Mutating a minibinder against CheX

The target is the chemotaxis protein CheX from a Planctomycetaceae bacterium: MTIDTSTMRQIISNVFDEMLGMPTAPLPDPCDDIVCERIVAAIRITGALDKQVVVEAPSQAAISIAETMFACSADELTEEEILDAVGEVVNMIGGNVKGMFEGDSKLSLPDVSEDNGPLNPPAGSEQAVTLVSGQPVLVWWQDLCAASV

The starting design is a minibinder of 72 residues: MRVRIYEGPKVIIVELEVDGKVEVSILELSDDSWFVRKLAKKIRELAAKPEPSAEQIEKIIELMKRLVEFYQ

The two are predicted to dock like this:
């Protein structure tokens, strides 16, 4: 089962615009390698769907997301809280994906880490880049290969 | 204003007192409610500060609304 890119863009906009009140604008593809410190949050959807969804948010976007979720300015946030906020974003995206498709599926807990290397989504993954408060946030997703091999 | 938060394994209880009026919210936790504890921790930290400003009190009220609105 494939998640259409336009559908994922609508899910991303729903999470940021509707649920968090953070304005978004879509980008066609990541055109520039925006090499920056970023937070990487991954979630797995298993069962009727068999997908991984990953959010890669530049540190500036991650701070803005955390400011929104915790109703605090950046100087009142811990590093853990910033990571947790991006984890909740991927959890919200995963929940919206799960809810839009038929069948029983389960979400994993988010796995959140920092990365400061070049963006390198897996070959064959599908991608959407969205401007969140002027910062490019990458979401990519792919099939889990649990049934192959 | 006074805030009290009671955390259990399957429930969070939030008490808010403003101008002598007490409001109690009971939030049942599920496996999908992992972020709720992060918000509750933040509320407790903000409420523990001595001499909170009016701005800090408004932040606590806003976080409590998010707990109820997003996770009930």

Every structure and outcome here is a computed prediction, and nothing has been measured.

Does arginine in place of Lys59 strengthen the binder's hold on the target? Prediction: No, binding stays roughly where it was. This second-helix lysine forms a salt bridge with the target's Glu76. Arginine keeps it, adds a hydrogen bond to the backbone of target Ala71 and rests against Cys72. The extra contacts bring no clear benefit, so the starting design remains the current lead.

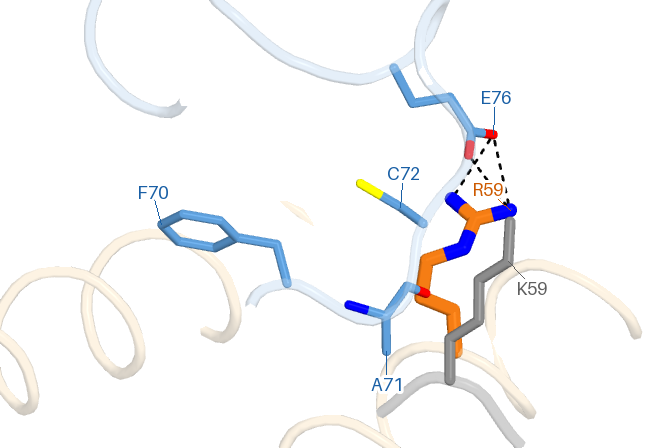
Arginine (orange, new) in place of Lys59 (gray, old), with target Phe70, Ala71, Cys72 and Glu76 in blue. Here and below, any dashes link polar atoms that lie close in one sampled model; the text follows the consensus of the predictions, so the two can differ.

Would glutamine in place of Asp32 hurt the binder's grip? Prediction: No, binding should hold steady. The aspartate sits in a loop and only grazes the target's Asn91. Glutamine makes a backbone hydrogen bond there and lies against target Leu107, but the mutation is not kept.

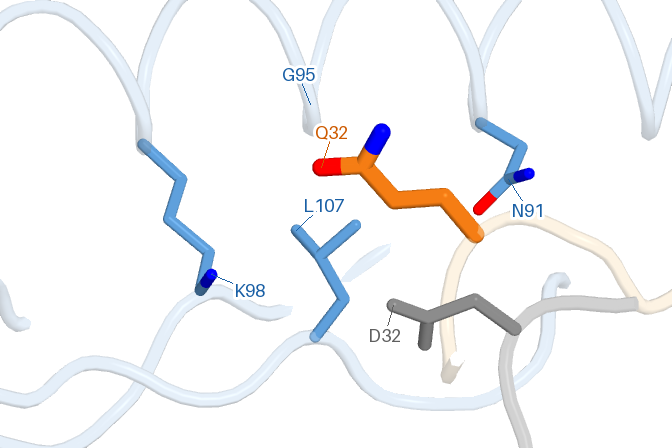
Glutamine in place of Asp32, near target Asn91, Lys98 and Leu107.

Tighter or looser binding with lysine in place of Val22? Prediction: Neither, really. The position lies on the binder's third strand, where neither side chain makes lasting contact with the target.

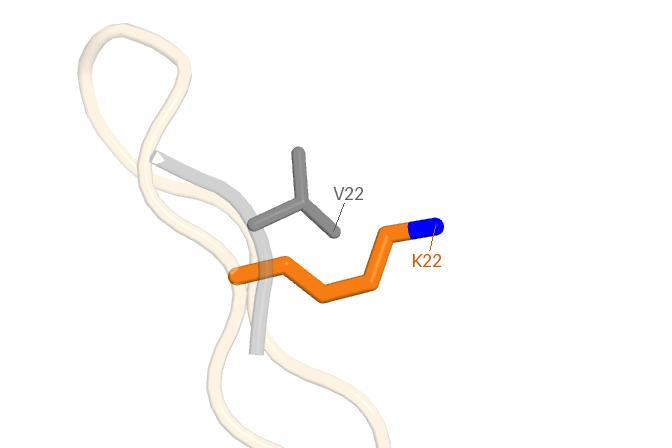
Lysine in place of Val22, with no target residue near enough to show.

If we put tryptophan in place of Glu62, should the binder improve? Prediction: No, expect no meaningful change. From the second helix, glutamate touches the target's Ala71, and tryptophan reaches Thr68 as well. Binder Lys59 also meets Ala71, and binder Phe70 meets target Met19. Covering more surface is not enough to displace the current lead.

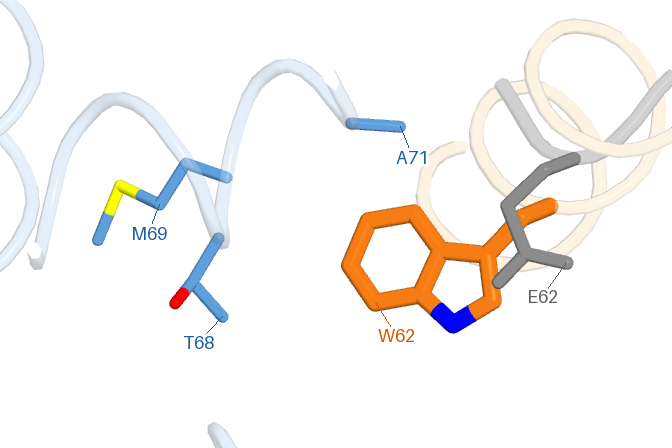
Tryptophan in place of Glu62, near target Thr68, Met69 and Ala71.

Does lysine in place of Arg66 strengthen the hold? Prediction: No, binding stays about the same. Both positive side chains reach from the second helix to hydrogen-bond with the backbone of target Thr68, which may make them interchangeable. Lysine's added contact with target Met69 makes little difference.

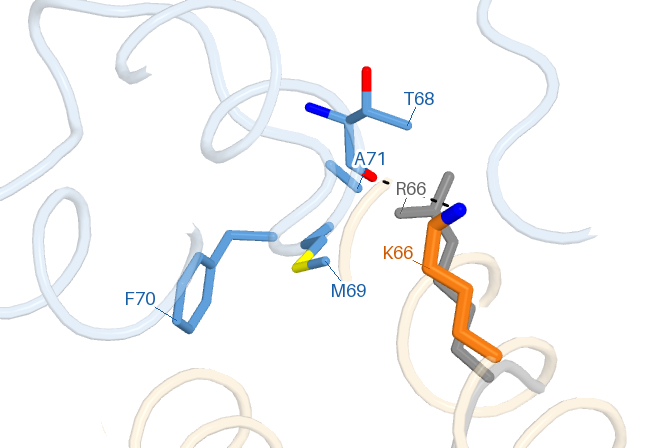
Lysine in place of Arg66, near target Thr68, Met69, Phe70 and Ala71.

Would glutamine in place of Glu45 hurt the grip? Prediction: No, it should hold steady. This first-helix glutamate lies close to the target's Glu81, negative beside negative. Neutral glutamine removes that pairing and only brushes Glu81, so the repulsion probably costs little. The starting design still leads.

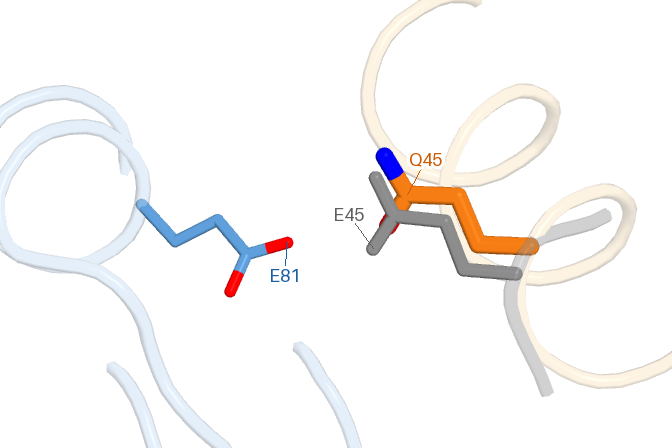
Glutamine in place of Glu45, beside target Glu81.

Tighter or looser with tyrosine in place of Trp34? Prediction: Much tighter. On the first helix, tryptophan lies against the target's Asp84, Gly87, Glu88, Leu109 and Pro110. Tyrosine leaves Asp84 and Gly87, keeps the others, adds Asn91 and hydrogen-bonds to the backbone of Glu88.

The effects spread. Binder Lys49 takes over from Lys59 as the salt-bridge partner of target Glu76, Gln56 hydrogen-bonds to the backbone of target Ala71, and Ile60 settles on target Phe70. Binder Lys38 loses its bridge to Glu80, and Glu62 leaves Ala71. A narrower ring with a hydroxyl may let the whole binder seat itself better. This mutant becomes the current lead.

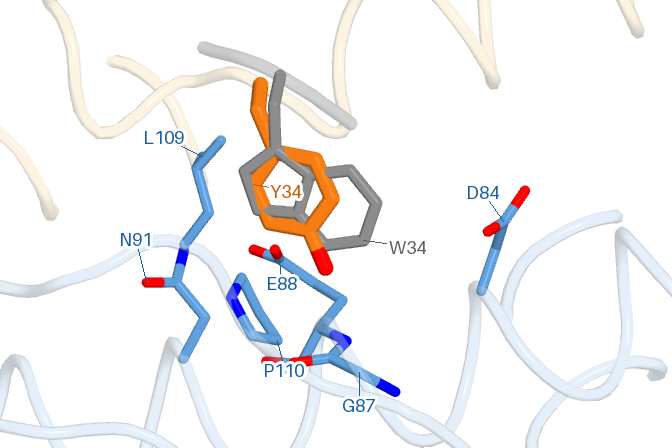
Tyrosine in place of Trp34, among target Asp84, Gly87, Glu88, Asn91, Leu109 and Pro110.

If we put serine in place of Gln56, should the binder improve? Prediction: No, expect a steep decline. This second-helix glutamine both rests on target Ala71 and bonds to its backbone, while serine makes no stable contact. Binder Lys49 loses Glu76, Ile60 loses target Phe70, and Tyr34 loses Leu109. Binder Lys59, Glu62 and Leu63 return to their starting partners. Serine is probably too short to secure the newer arrangement, and it is dropped.

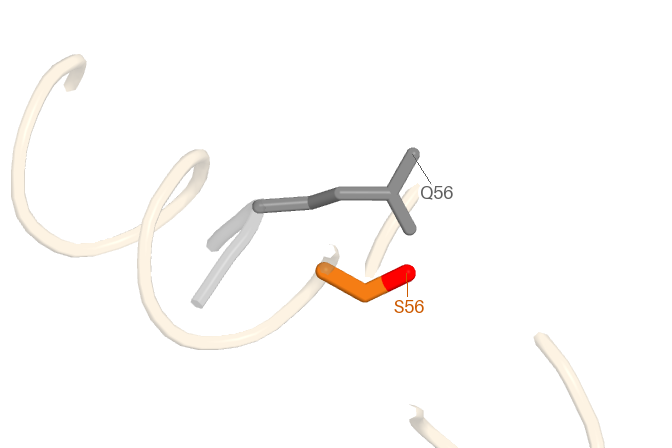
Serine in place of Gln56, with the old binder overlaid on the new pose and no target residue near enough to show.

Does asparagine in place of Gln56 strengthen the hold? Prediction: No, binding gets far weaker. Asparagine has the same amide on a chain one carbon shorter, yet it too loses target Ala71. The binder shifts, Lys49 and Ile60 again let go, and the same older contacts return. Together with serine, this suggests that reach matters and polarity alone is insufficient. Gln56 stays.

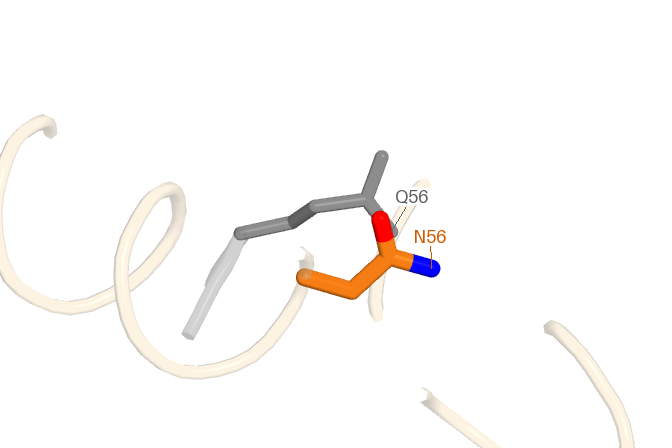
Asparagine in place of Gln56, with the old binder overlaid on the new pose and no target residue within range.

Would phenylalanine in place of Leu63 hurt the grip? Prediction: No, it would improve it. In the current lead, this second-helix leucine touches the target's Met69. Phenylalanine spans both Met69 and Leu20, plausibly filling a hydrophobic patch more completely. Elsewhere, binder Leu46 meets target Cys72, Gln56 gains a hydrogen bond to Glu76, and Tyr71 presses on Glu88, although binder Phe70 leaves Gly95. The mutant, carrying Tyr34 and Phe63, is now the current lead.

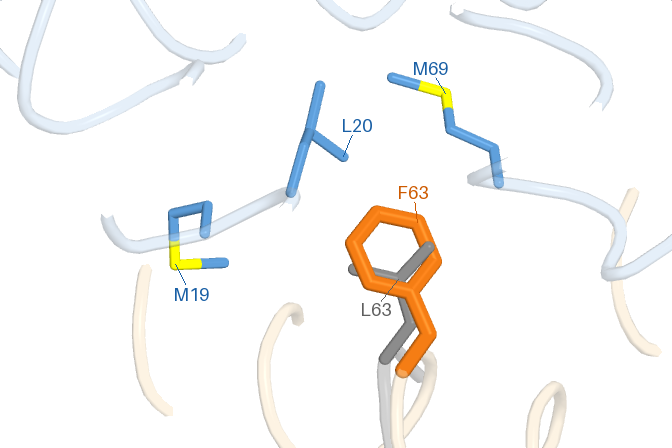
Phenylalanine in place of Leu63, near target Met19, Leu20 and Met69.

Tighter or looser with threonine in place of Tyr71? Prediction: Looser. From the end of the second helix, tyrosine lies across the target's Glu88, Asn91 and Met92, hydrogen-bonding to the first two and to the backbone of the third. Threonine holds none of them. It has a hydroxyl too, but apparently lacks the length and broad face that the ring provides. Tyr71 stays.

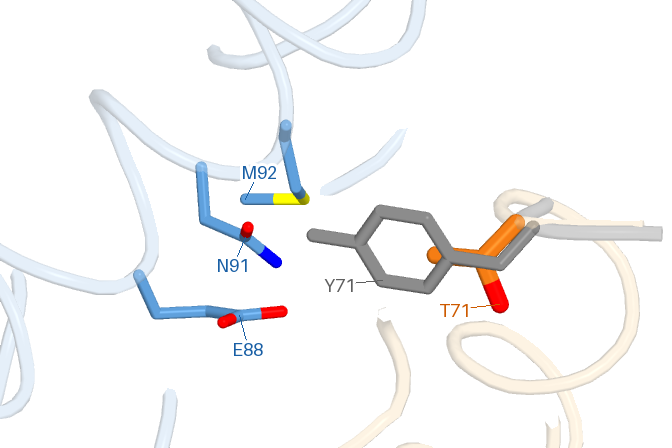
Threonine in place of Tyr71, near target Glu88, Asn91 and Met92.

If we put leucine in place of the binder's Phe70, should we expect improvement? Prediction: No, expect little change. This second-helix ring touches target Met19, Met92 and Asn96, and leucine keeps both methionines. Nearby, binder Phe63 gains Met92, Leu67 gains Glu88, and Tyr71 trades its packing on Glu88 for Gly95, while Leu46 loses Cys72. A ring seems optional here, and the current lead stands.

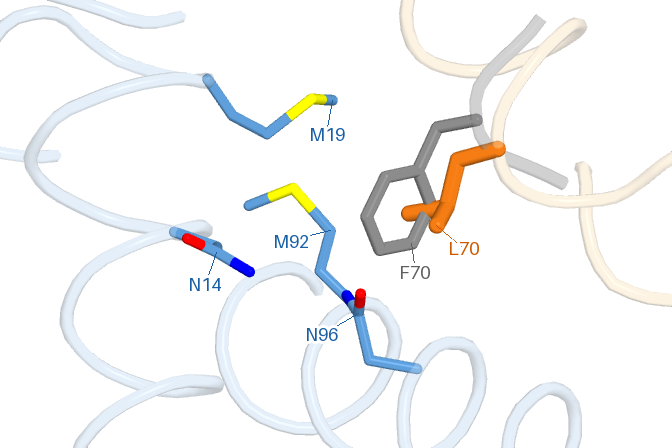
Leucine in place of binder Phe70, near target Met19, Met92 and Asn96.

Does glutamate in place of Asp32 strengthen the hold? Prediction: No, binding stays roughly level. In the current lead, this loop aspartate has a backbone hydrogen bond with target Asn91, a salt bridge with Lys98 and contact with Leu107. Glutamate preserves the charge and all of these interactions, so its extra length seems to offer nothing.

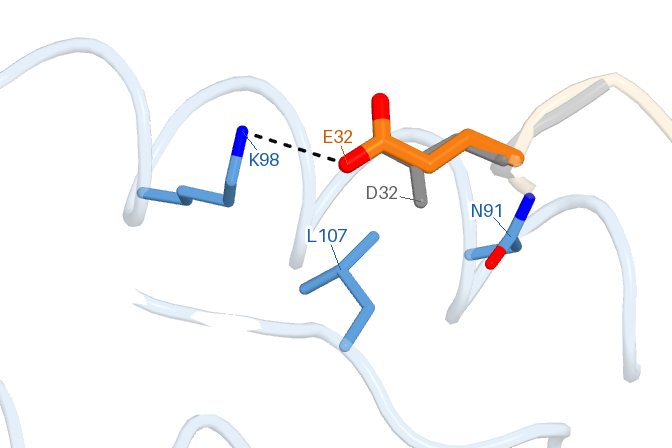
Glutamate in place of Asp32, near target Asn91, Lys98 and Leu107.

Would lysine in place of Arg66 hurt the grip of the current lead? Prediction: No, binding should hold steady. The arginine now has different partners, hydrogen-bonding to the backbone of target Glu18 and Met19 and lying along Met19. Lysine does the same, so the swap is again tolerated but not adopted.

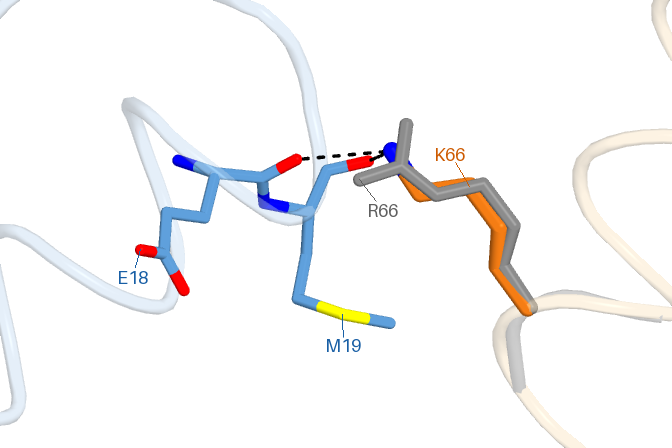
Lysine in place of Arg66, beside target Glu18 and Met19.

Tighter or looser with histidine in place of the binder's Phe70? Prediction: Neither, really. Histidine gives up target Asn96, stays on Met19 and Met92, and adds a hydrogen bond to the Met92 backbone, while binder Leu67 picks up Glu88. As with leucine, keeping the methionines covered may be sufficient.

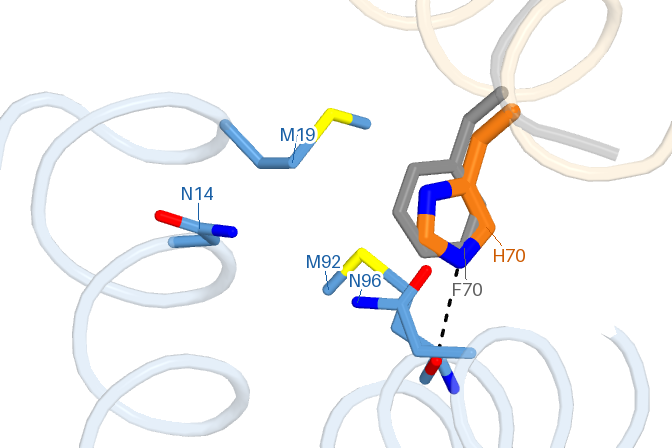
Histidine in place of binder Phe70, near target Met19, Met92 and Asn96.

If we put tyrosine in place of the binder's Phe70, should the design improve? Prediction: No, expect no meaningful change. Like histidine, tyrosine loses target Asn96, keeps both methionines and bonds to the Met92 backbone. Neither polar ring gets a clear return on that bond, so phenylalanine remains.

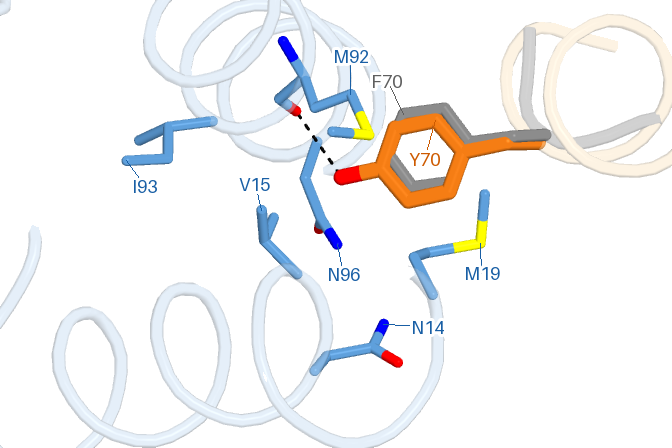
Tyrosine in place of binder Phe70, near target Met19, Met92, Ile93 and Asn96.

Does tyrosine in place of Phe35 strengthen the hold? Prediction: No, binding gets weaker. This first-helix phenylalanine nestles among the target's Met69, Phe70, Asp84, Ala85 and Glu88. Tyrosine keeps Asp84 and Glu88 but abandons the hydrophobic residues for Gly87, Asn91 and Pro110. Binder Tyr34 loses Pro110, and Leu46 loses Cys72.

A salt bridge from binder Lys38 to Glu80, and new contacts from Phe63 to Met19 and Leu67 to Glu88, do not compensate. The likely reason is that the original site has neither room nor a partner for a hydroxyl. Phe35 stays.

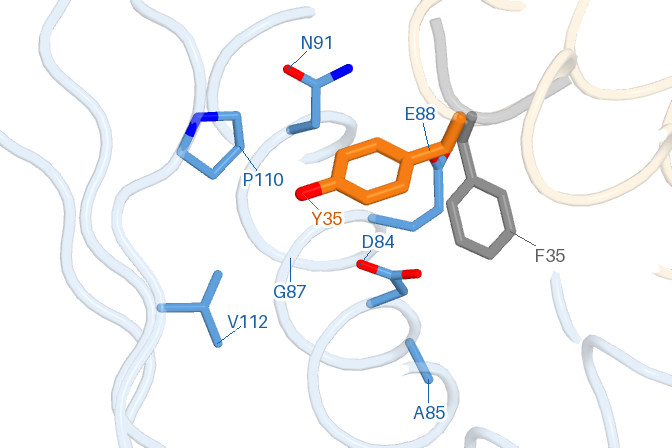
Tyrosine in place of Phe35, among target Asp84, Ala85, Gly87, Glu88, Asn91 and Pro110.

Would alanine in place of Lys59 hurt the grip? Prediction: No, it should hold steady. In the current lead, Lys59 merely leans on target Ala71, and alanine hardly reaches it. With binder Lys49 supplying the bridge to Glu76, the long side chain appears dispensable, though removing it brings no gain.

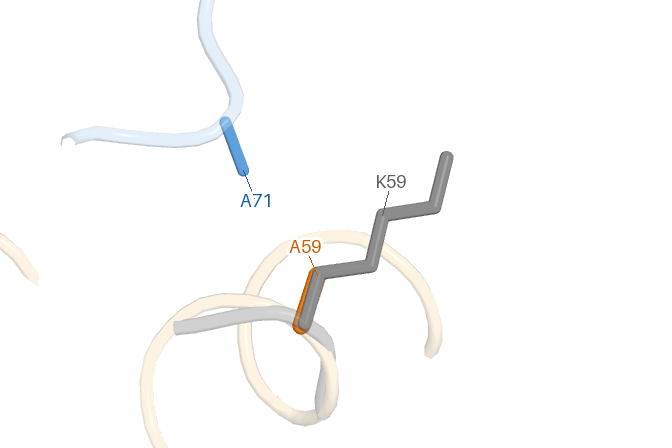
Alanine in place of Lys59, beside target Ala71.

Tighter or looser with glutamine in place of Arg66? Prediction: Neither, really. Glutamine loses the backbone hydrogen bond to target Glu18 but still bonds to the Met19 backbone and lies against that residue. As with lysine, a long hydrogen-bond donor seems to serve, even without a charge.

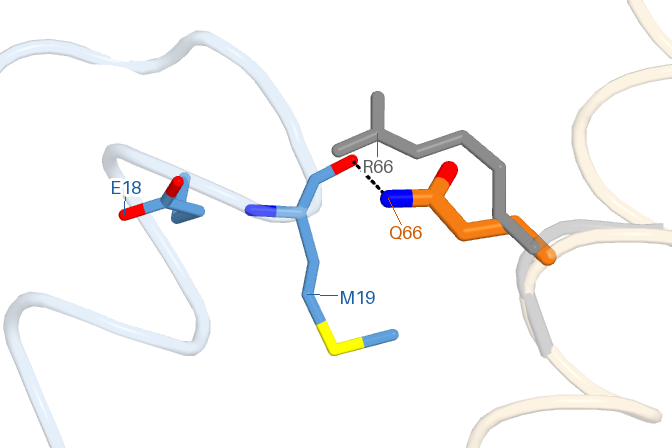
Glutamine in place of Arg66, beside target Glu18 and Met19.

The best design overall carries tyrosine in place of Trp34 and phenylalanine in place of Leu63. It is predicted to bind far better than the starting design, with a confidently modelled interface. Its sequence is: MRVRIYEGPKVIIVELEVDGKVEVSILELSDDSYFVRKLAKKIRELAAKPEPSAEQIEKIIEFMKRLVEFYQ

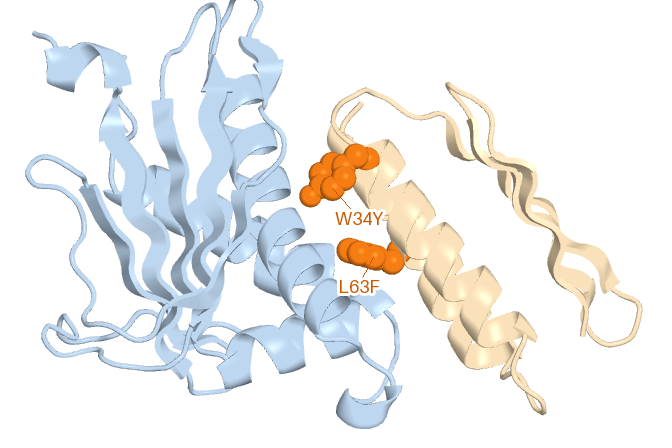
The final complex, with the target pale blue, the binder pale orange and the side chains that differ from the start as orange spheres.

So what does this target want? The predictions favor well-fitted aromatic rings on both binder helices. On the first, they favor tyrosine over tryptophan at 34, against target Asn91, Leu109 and Pro110, and a plain phenylalanine at 35, against target Met69, Phe70 and Ala85. On the second, they favor phenylalanine at 63 to cover target Leu20 and Met69, tyrosine at 71 to bond across Glu88, Asn91 and Met92, and glutamine at 56 to reach the Ala71 backbone and Glu76.

Binder Lys38, Lys42 and Lys49 meet the target's acidic Asp84, Glu81 and Glu76 in the model, though no mutant tests them directly. Binder positions 32, 59, 66 and 70 accept every substitution tried. The predictions argue against shortening Gln56, shrinking Tyr71 or adding a hydroxyl to Phe35, and they give no reason to assume that an extra contact alone will tighten binding.